# Mutating a minibinder against a Neisseria factor H binding protein-like domain

The starting design was a 65-residue, three-helix minibinder set against the factor H binding protein-like C-terminal domain-containing protein of Neisseria weixii. Every structure and outcome here came from computational prediction, not from an assay.

Target sequence: MVTAPGFKENLDAEDVSFDTVRGYATQNLPSGGKFNYVGEALSQDQTGRLNYTVDFAAKTGSGFISDIAGGISLNEGRIGAMSHTNPDNTSISGYGISSTAHSNNGLSSTYKLGFFGPEADEIVGVVTSDHGDVGFGGKKQ

Starting design: QEDLFEIFAEKFLKIFLKSVKKKFGEEGEKILEEKFKELMKNPEVSALDVVRFFKNLKEILKKVS

Predicted starting complex, target first:
């Protein structure tokens, strides 16, 4: 049985590979092209697979998370600007997508994701619902 | 000094905090929060590294159930 000290030991044993540059919020999106992002999705109880497609010419994206809640459709959304102002009044900006989602279980939800890396190399996002959130991350193929 | 990357990564953290507190108490919750802060201070952590971190956390949580 794992205890709190044993839990810490397992977390500390995690070997995080750093063969990539940190995912800074993308400042210059690709001007065109359709790209698929593949990765994983995690809820409290389930692990699923992310497939998300972005059309940088149309400035839209949509996708799907398999194996969580019977499947979650990430409905089409538009690329828009995002910003955050820190308590010291420094401001950061980036790009992302927000839209609706729905699961095979019939629950209405929303999702939000951001683009990270110098060429929109990765996405990170969350599906928010009343029955629990699903985090997802993916890499441009 | 939060950035957009950390803001999204914190949403991942919140998904699992309740489960960790339930299984390991407040000590476990503190351990996870401290480890997450350490991860976010690393300038080389990517989006897939965050996903991998929480995937490993889920495996640890399964061992207790």
């Amino acid at each position: 049985m794992v205890t709190a000290p044993g839990f810490k030991e397992n977390l500390d044993a995690e070997d995080v590979s750093f063969d990539t540059v940190r995912g800074y919020a993308t400042q210059n999106l690709p001007s065109g092209g359709k790209f698929n992002y593949v990765g994983e999705a995690l809820s409290q109880d389930q692990t699923g697979r992310l497939n998300y497609t972005v059309d940088f010419a149309a400035k839209t994206g949509s996708g799907f998370i398999s194996d969580i809640a019977g499947g979650i459709s990430l409905n089409e959304g538009r690329i828009g600007a995002m910003s955050h102002t820190n308590p010291d009044n420094t401001s950061i900006s980036g790009y992302g997508i927000s839209s609706t989602a729905h699961s095979n279980n019939g629950l209405s939800s929303t999702y939000k994701l951001g683009f990270f890396g110098p060429e929109a190399d990765e996405i990170v996002g969350v599906v928010t619902s009343d029955h629990g959130d699903v985090g997802f991350g993916g890499k441009k193929q | 000094q939060e950035d957009l990357f950390e803001i999204f990564a914190e949403k991942f953290l919140k998904i699992f905090l309740k489960s960790v507190k339930k299984k390991f108490g407040e000590e476990g919750e503190k351990i996870l929060e401290e480890k997450f802060k350490e991860l976010m201070k690393n300038p080389e952590v990517s989006a897939l590294d965050v996903v991998r971190f929480f995937k490993n956390l889920k495996e640890i949580l399964k061992k207790v159930s």

The binder's first helix laid Phe5, Phe8 and Phe12 across the target's strands, around target Phe116 and Val124. Binder Phe24, Ile31 and Ile60, one from each helix, gathered around Phe7 on a target helix. Below, mutated residues always belong to the binder, and their contact partners to the target.

## Trial 1: Phe5Leu, Ile15Gln and Glu44Ile

In helix 1, Phe5 lay against target Gly23, Phe116 and Val124, and Ile15 against Ser43, Gln44, Asp133 and Val134. Loop residue Glu44 grazed the target's Phe18 loop. With these mutations, predicted binding dropped sharply.

No reliable pose emerged. Lost hydrophobic packing was a plausible cause, but no single mutation could be blamed.

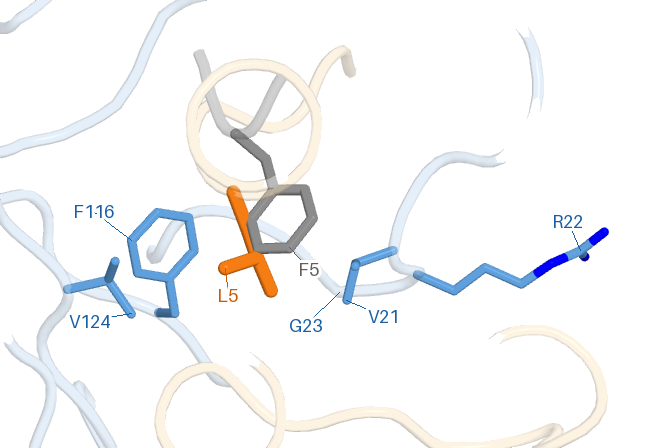
Phe5Leu, with the old side chain gray, the new one orange, and target residues including Phe116 and Val124 blue. Throughout, dashed lines are the polar contacts of just the one model drawn; the description keeps to bonds found in a majority of the models.

## Trial 2: Asp3Asn and Phe8Tyr

Loop residue Asp3 formed a salt bridge with target Arg22, while Phe8 sat among Met82, Lys112 to Gly114, Phe116, Val124 and Gly125. Modelled binding went down.

Asn3 lost the salt bridge, and binder Met40 lost its backbone hydrogen bond to Arg22. Tyr8 kept all but the Gly125 contact. Releasing Arg22 or burying a hydroxyl could each have been costly.

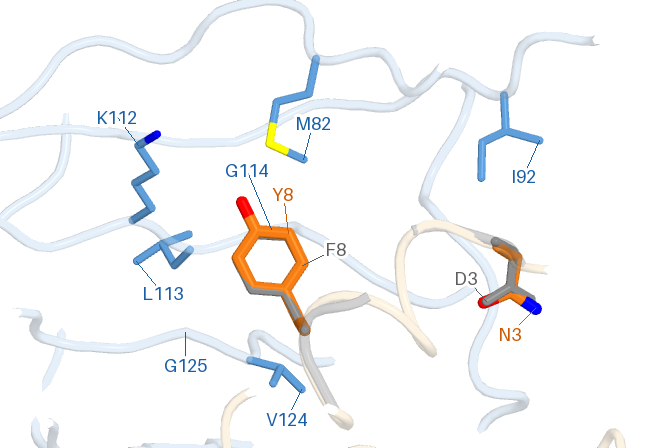
Phe8Tyr and Asp3Asn, with target Met82, Ile92 and Val124.

## Trial 3: Ile15Met and Asn42His

Ile15 lay between the target's Gln44 loop and Val134, and loop residue Asn42 touched target Phe18. The variant was predicted to bind about as tightly as the best design so far, still the starting one.

Met15 kept similar packing and made a backbone hydrogen bond with Gln44, while His42 stayed on Phe18. Both apparently did their predecessors' jobs.

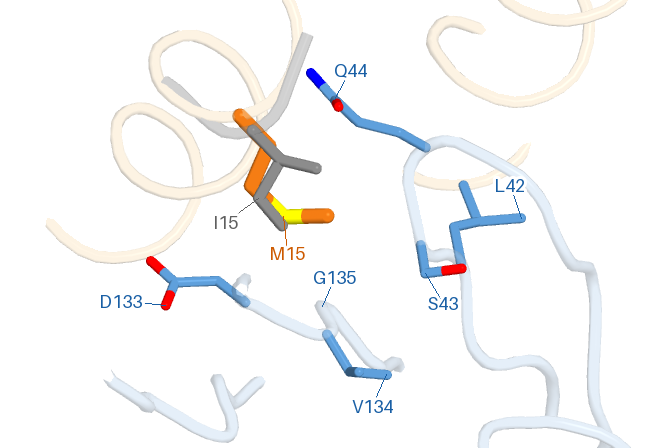
Ile15Met, with target Ser43, Gln44, Asp133 and Val134.

## Trial 4: Pro43Lys, Leu48Glu and Lys55Ile

Loop residue Pro43 brushed target Arg22 and Tyr24. In helix 3, Leu48 rested on target Gly138 and Lys139, and Lys55 touched Leu42 and paired with Glu40. Computed binding held roughly steady.

Glu48 gained a salt bridge to Lys139 and a backbone hydrogen bond with Glu122, but sat near the negative charges of Asp19 and Glu122. Ile55 kept only Leu42, and Lys43 grazed Tyr24. Gains and losses may have cancelled.

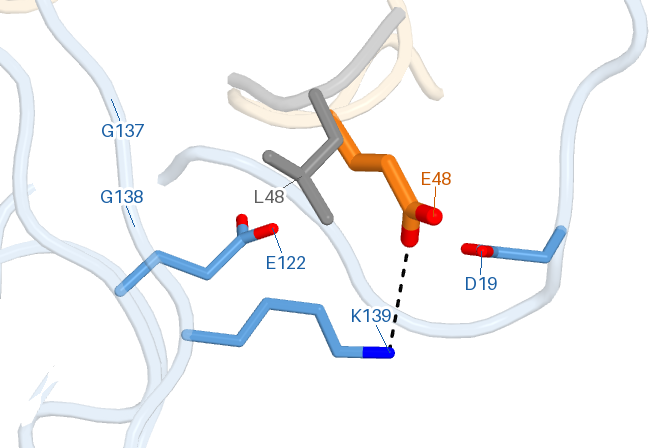
Leu48Glu, with target Asp19, Glu122 and Lys139.

## Trial 5: Phe24His, Ile31Met and Lys58Glu

Phe24 and Ile31 both covered target Ala4 and Phe7, while Lys58 in helix 3 hydrogen-bonded to the backbone of target Ser43 and Gln46. Predicted binding went down.

The pose shifted, and none of the new residues held a lasting contact. The cluster around Phe7 probably loosened, and glutamate could not donate lysine's hydrogen bonds.

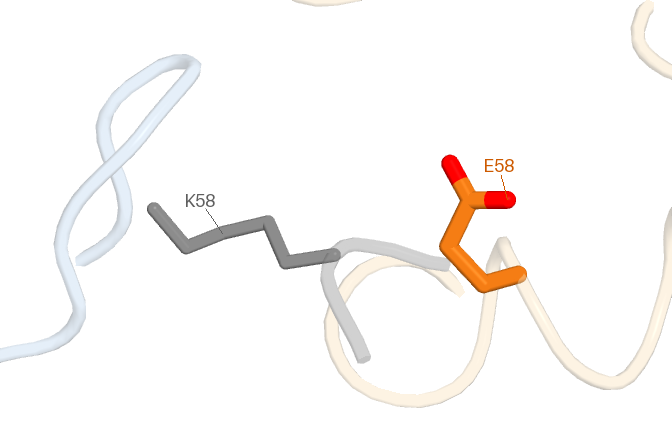
Lys58Glu, with the old binder laid onto the new pose and no target residue near enough to draw.

## Trial 6: Leu4Ala and Phe8Leu

Early in helix 1, Leu4 touched target Ala25, Ile92 and Ser93, and Phe8 covered the strands around Gly114. The result was a far looser predicted binder than the best design so far.

It could not be placed with confidence. Both side chains shrank, probably leaving too little hydrophobic bulk to seat this end of the helix.

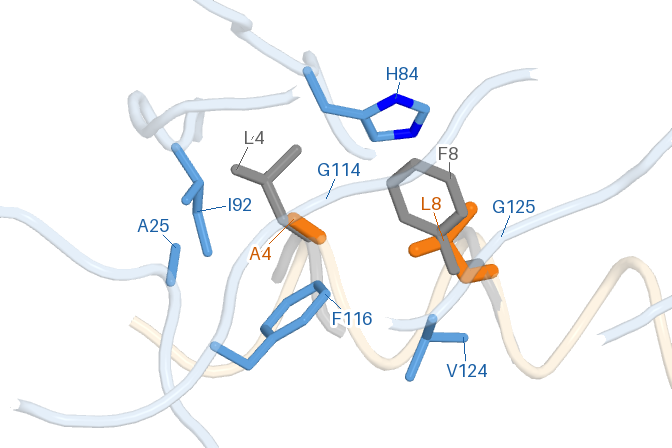
Phe8Leu and Leu4Ala, with target Ala25, Ile92, Phe116 and Val124.

## Trial 7: Phe16Gln and Gly28Val

Phe16 in helix 1 leaned on target Leu42, Ser43 and Gln44, while Gly28 in helix 2 scarcely reached target Phe7. Modelled binding fell steeply.

No dependable pose remained. Glutamine may have removed useful nonpolar surface, or valine may have crowded a space suited to glycine.

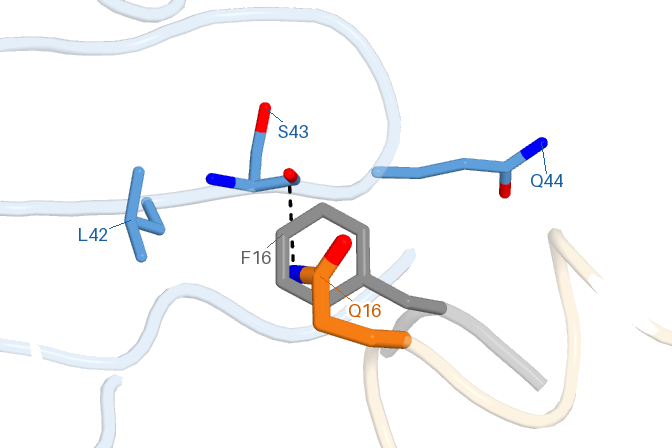
Phe16Gln, with target Leu42, Ser43 and Gln44.

## Trial 8: Phe12Ile and Lys58Gln

Phe12 contacted target Leu42, Val124, Gly135 and Phe136, and Lys58 held the backbone of Ser43 and Gln46. Predicted binding went up, and both mutations were carried forward.

Ile12 touched only Gly135. Gln58 kept the backbone bonds, added a hydrogen bond to Thr47 and lay against Asp45, which binder Lys62 now also reached. An amide can both donate and accept hydrogen bonds, which may have suited this loop, although the smaller Ile12 could also have improved the fit.

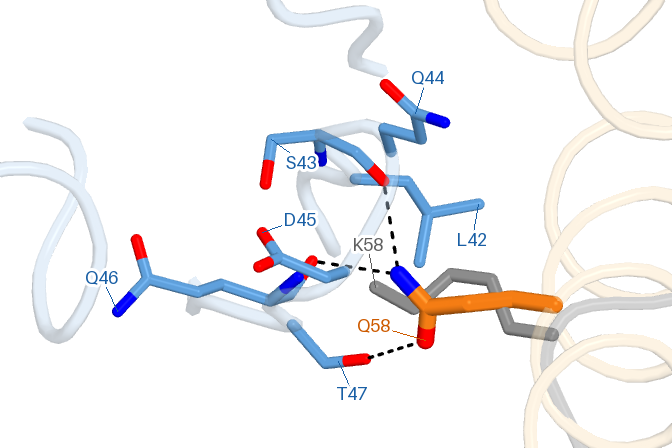
Lys58Gln, with target Ser43, Asp45, Gln46 and Thr47.

## Trial 9: Glu2Lys and Ile15Met

In the updated design, loop residue Glu2 skimmed target Asn86 and Ile92, and Ile15 touched Gln44, Asp133 and Val134. The variant's predicted binding about matched the best design so far, and it was not kept.

Lys2 made a backbone hydrogen bond with Asn86. Met15 reached Leu42 and Ser43, but binder Phe16 lost Ser43, suggesting that packing was mostly redistributed.

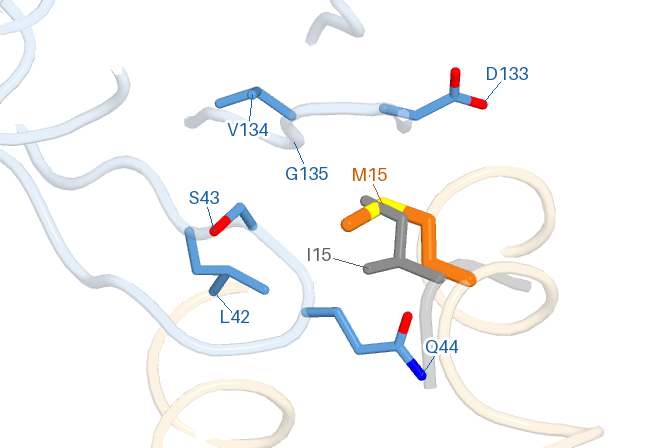
Ile15Met, with target Leu42, Ser43, Asp133 and Val134.

## Trial 10: Asp3Trp and Leu32Phe

Asp3 now only brushed target Tyr24 and Ile92, while Leu32 in helix 2 sat against target Phe7. Computed binding dropped sharply.

Trp3 settled on Ile92, while binder Leu4 lost Ile92 and Ser93. Phe32 stayed on Phe7, but binder Phe24 lost Ala4. The larger rings may have displaced well-seated neighbours.

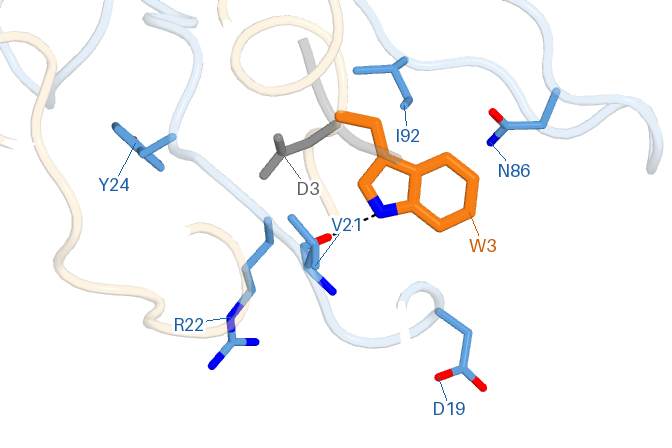
Asp3Trp, with target Arg22, Tyr24 and Ile92.

## Trial 11: Pro43Gln and Lys55Phe

Pro43 by now made a backbone hydrogen bond with target Arg22, and Lys55 still touched Leu42 and paired with Glu40. Predicted binding went down.

Gln43 lost steady contact, and Phe55 lay on Glu40 and Thr47 without a salt bridge. Binder Leu4, Phe5 and Phe8 each shed some packing. Trial 4 had lost the same bridge without net cost, so these wider disturbances may have mattered here.

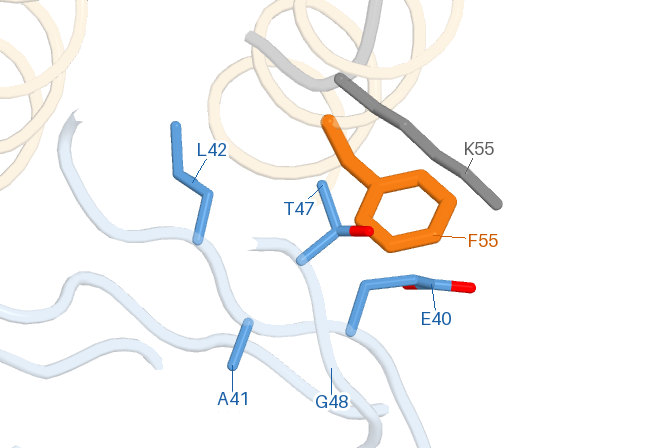
Lys55Phe, with target Glu40, Leu42 and Thr47.

## Trial 12: Glu2Lys, Leu17Val and Glu44Lys

Glu2 lightly touched target Asn86 and Ile92, Leu17 in helix 1 had no stable partner, and Glu44 grazed target Val21 and Arg22. The result was a tighter predicted binder than the best design so far, and it took that place.

Lys44 lay against Phe18, and binder Asp49 touched Val16. Lys2 remained peripheral and Val17 stayed off the target. Positive charge may have suited the loop bearing target Asp19, although no mutation was tested alone.

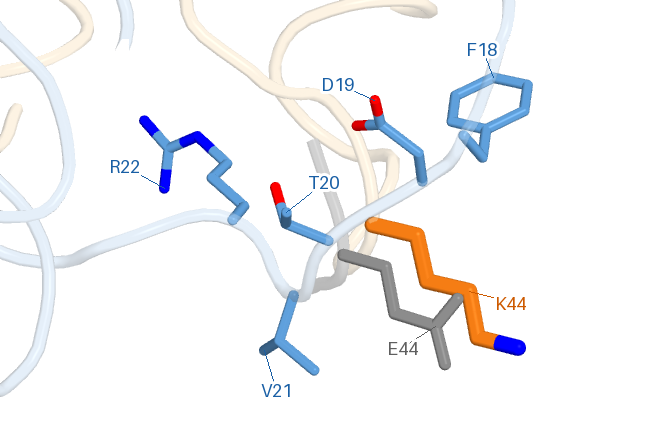
Glu44Lys, with target Phe18, Asp19 and Arg22.

## Trial 13: Ala9Met and Lys62Glu

Ala9 in helix 1 had no persistent target contact, and Lys62 in helix 3 rested on target Asp45. Modelled binding fell steeply.

Met9 reached Val124 as binder Phe5 lost it, and Glu62 hardly touched Asp45. Crowding in helix 1 and repulsion between the acids were both plausible causes.

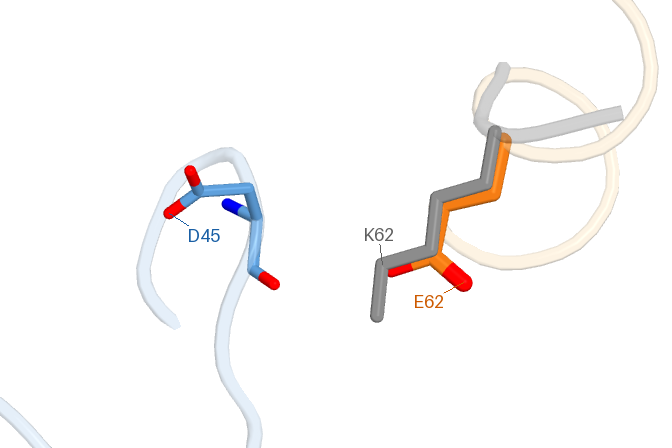
Lys62Glu, with target Asp45.

## Trial 14: Gln1Asp and Ser46Gly

Terminal Gln1 touched and hydrogen-bonded to target Asn86. Ser46, just before helix 3, skimmed target Asp19, Thr20 and Glu122. Predicted binding went up, and both mutations were kept.

Asp1 largely released Asn86. Gly46 made a backbone hydrogen bond with Thr20, binder Asp49 also bonded to Thr20, and binder Leu39 met Phe18. Glycine's backbone freedom may have let the loop settle closer, though Asp1 could have contributed.

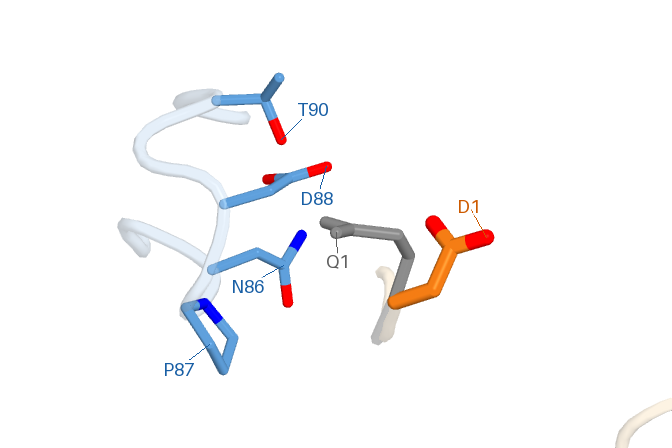
Gln1Asp, with target Asn86, Pro87, Asp88 and Thr90.

## Trial 15: Ile15Met and Phe24Leu

Ile15 touched target Gln44, Asp133 and Val134, and Phe24 covered Val2, Thr3 and Phe7. The variant was expected to bind about as tightly as the best design so far, which stayed in place.

Met15 again reached Leu42 and Ser43, and Leu24 kept only Phe7. Compared with histidine in trial 5, this suggested that nonpolar contact with Phe7 mattered more than having a ring.

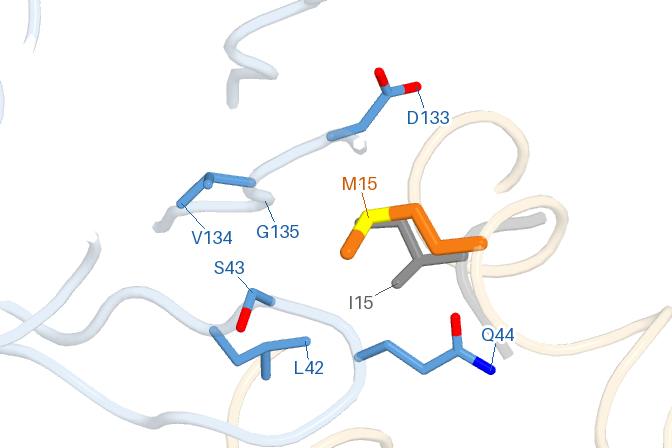
Ile15Met, with target Leu42, Ser43, Gln44 and Val134.

## Trial 16: Phe16Leu and Leu39Phe

Phe16 lay on target Ser43 and Gln44, and Leu39 in helix 2 on target Phe18. Computed binding dropped sharply.

Leu16 touched Leu42 and Gln44, and Phe39 stayed on Phe18. Binder Gln58 lost its bond to Thr47, and Lys62 lost its hold on Asp45. Phe16 may have helped position that target loop, consistent with trial 7, but it was never changed alone.

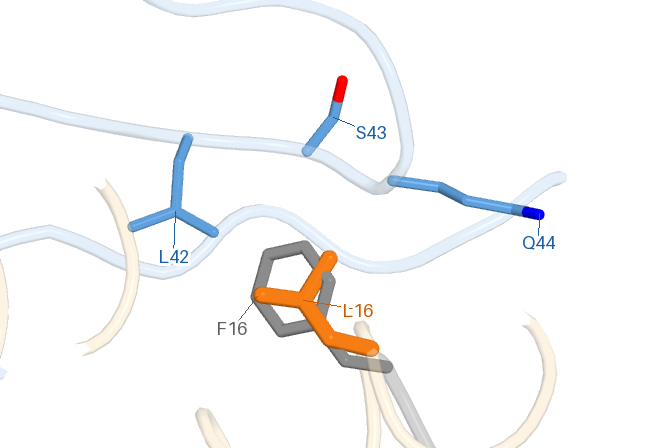
Phe16Leu, with target Leu42, Ser43 and Gln44.

## The resulting design

The overall best came from trial 14 and carried Gln1Asp, Glu2Lys, Phe12Ile, Leu17Val, Glu44Lys, Ser46Gly and Lys58Gln. It was predicted to bind far better than the start, with a confidently modelled interface.

Final sequence: DKDLFEIFAEKILKIFVKSVKKKFGEEGEKILEEKFKELMKNPKVGALDVVRFFKNLQEILKKVS

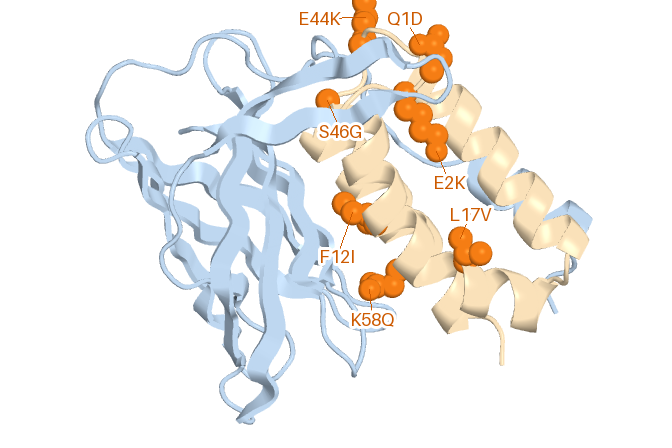
The final complex, with the target pale blue, the binder pale orange and side chains that differ from the start as orange spheres.

## What this target wanted

The predictions favored a hydrophobic face on helix 1: Leu4, Phe5 and Phe8 over the target's strands, and Phe16 against its Gln44 loop. Position 12 accepted isoleucine, and position 15 isoleucine or methionine. Nonpolar binder residues at 24, 31, 32, 57 and 60 enclosed target Phe7.

Around that packing, they favored Gln58 and Lys62 at the target's Asp45 loop, and Lys44 and Gly46 along its Phe18 loop, where backbone hydrogen bonds joined the chains.

They disfavored variants with smaller or more polar residues at binder positions 4, 5, 8 and 16, extra bulk at 3, 9, 28, 32 or 39, a ring at 55, or glutamate at 58 or 62. Because the mutations came in groups, each of these cautions remained an inference.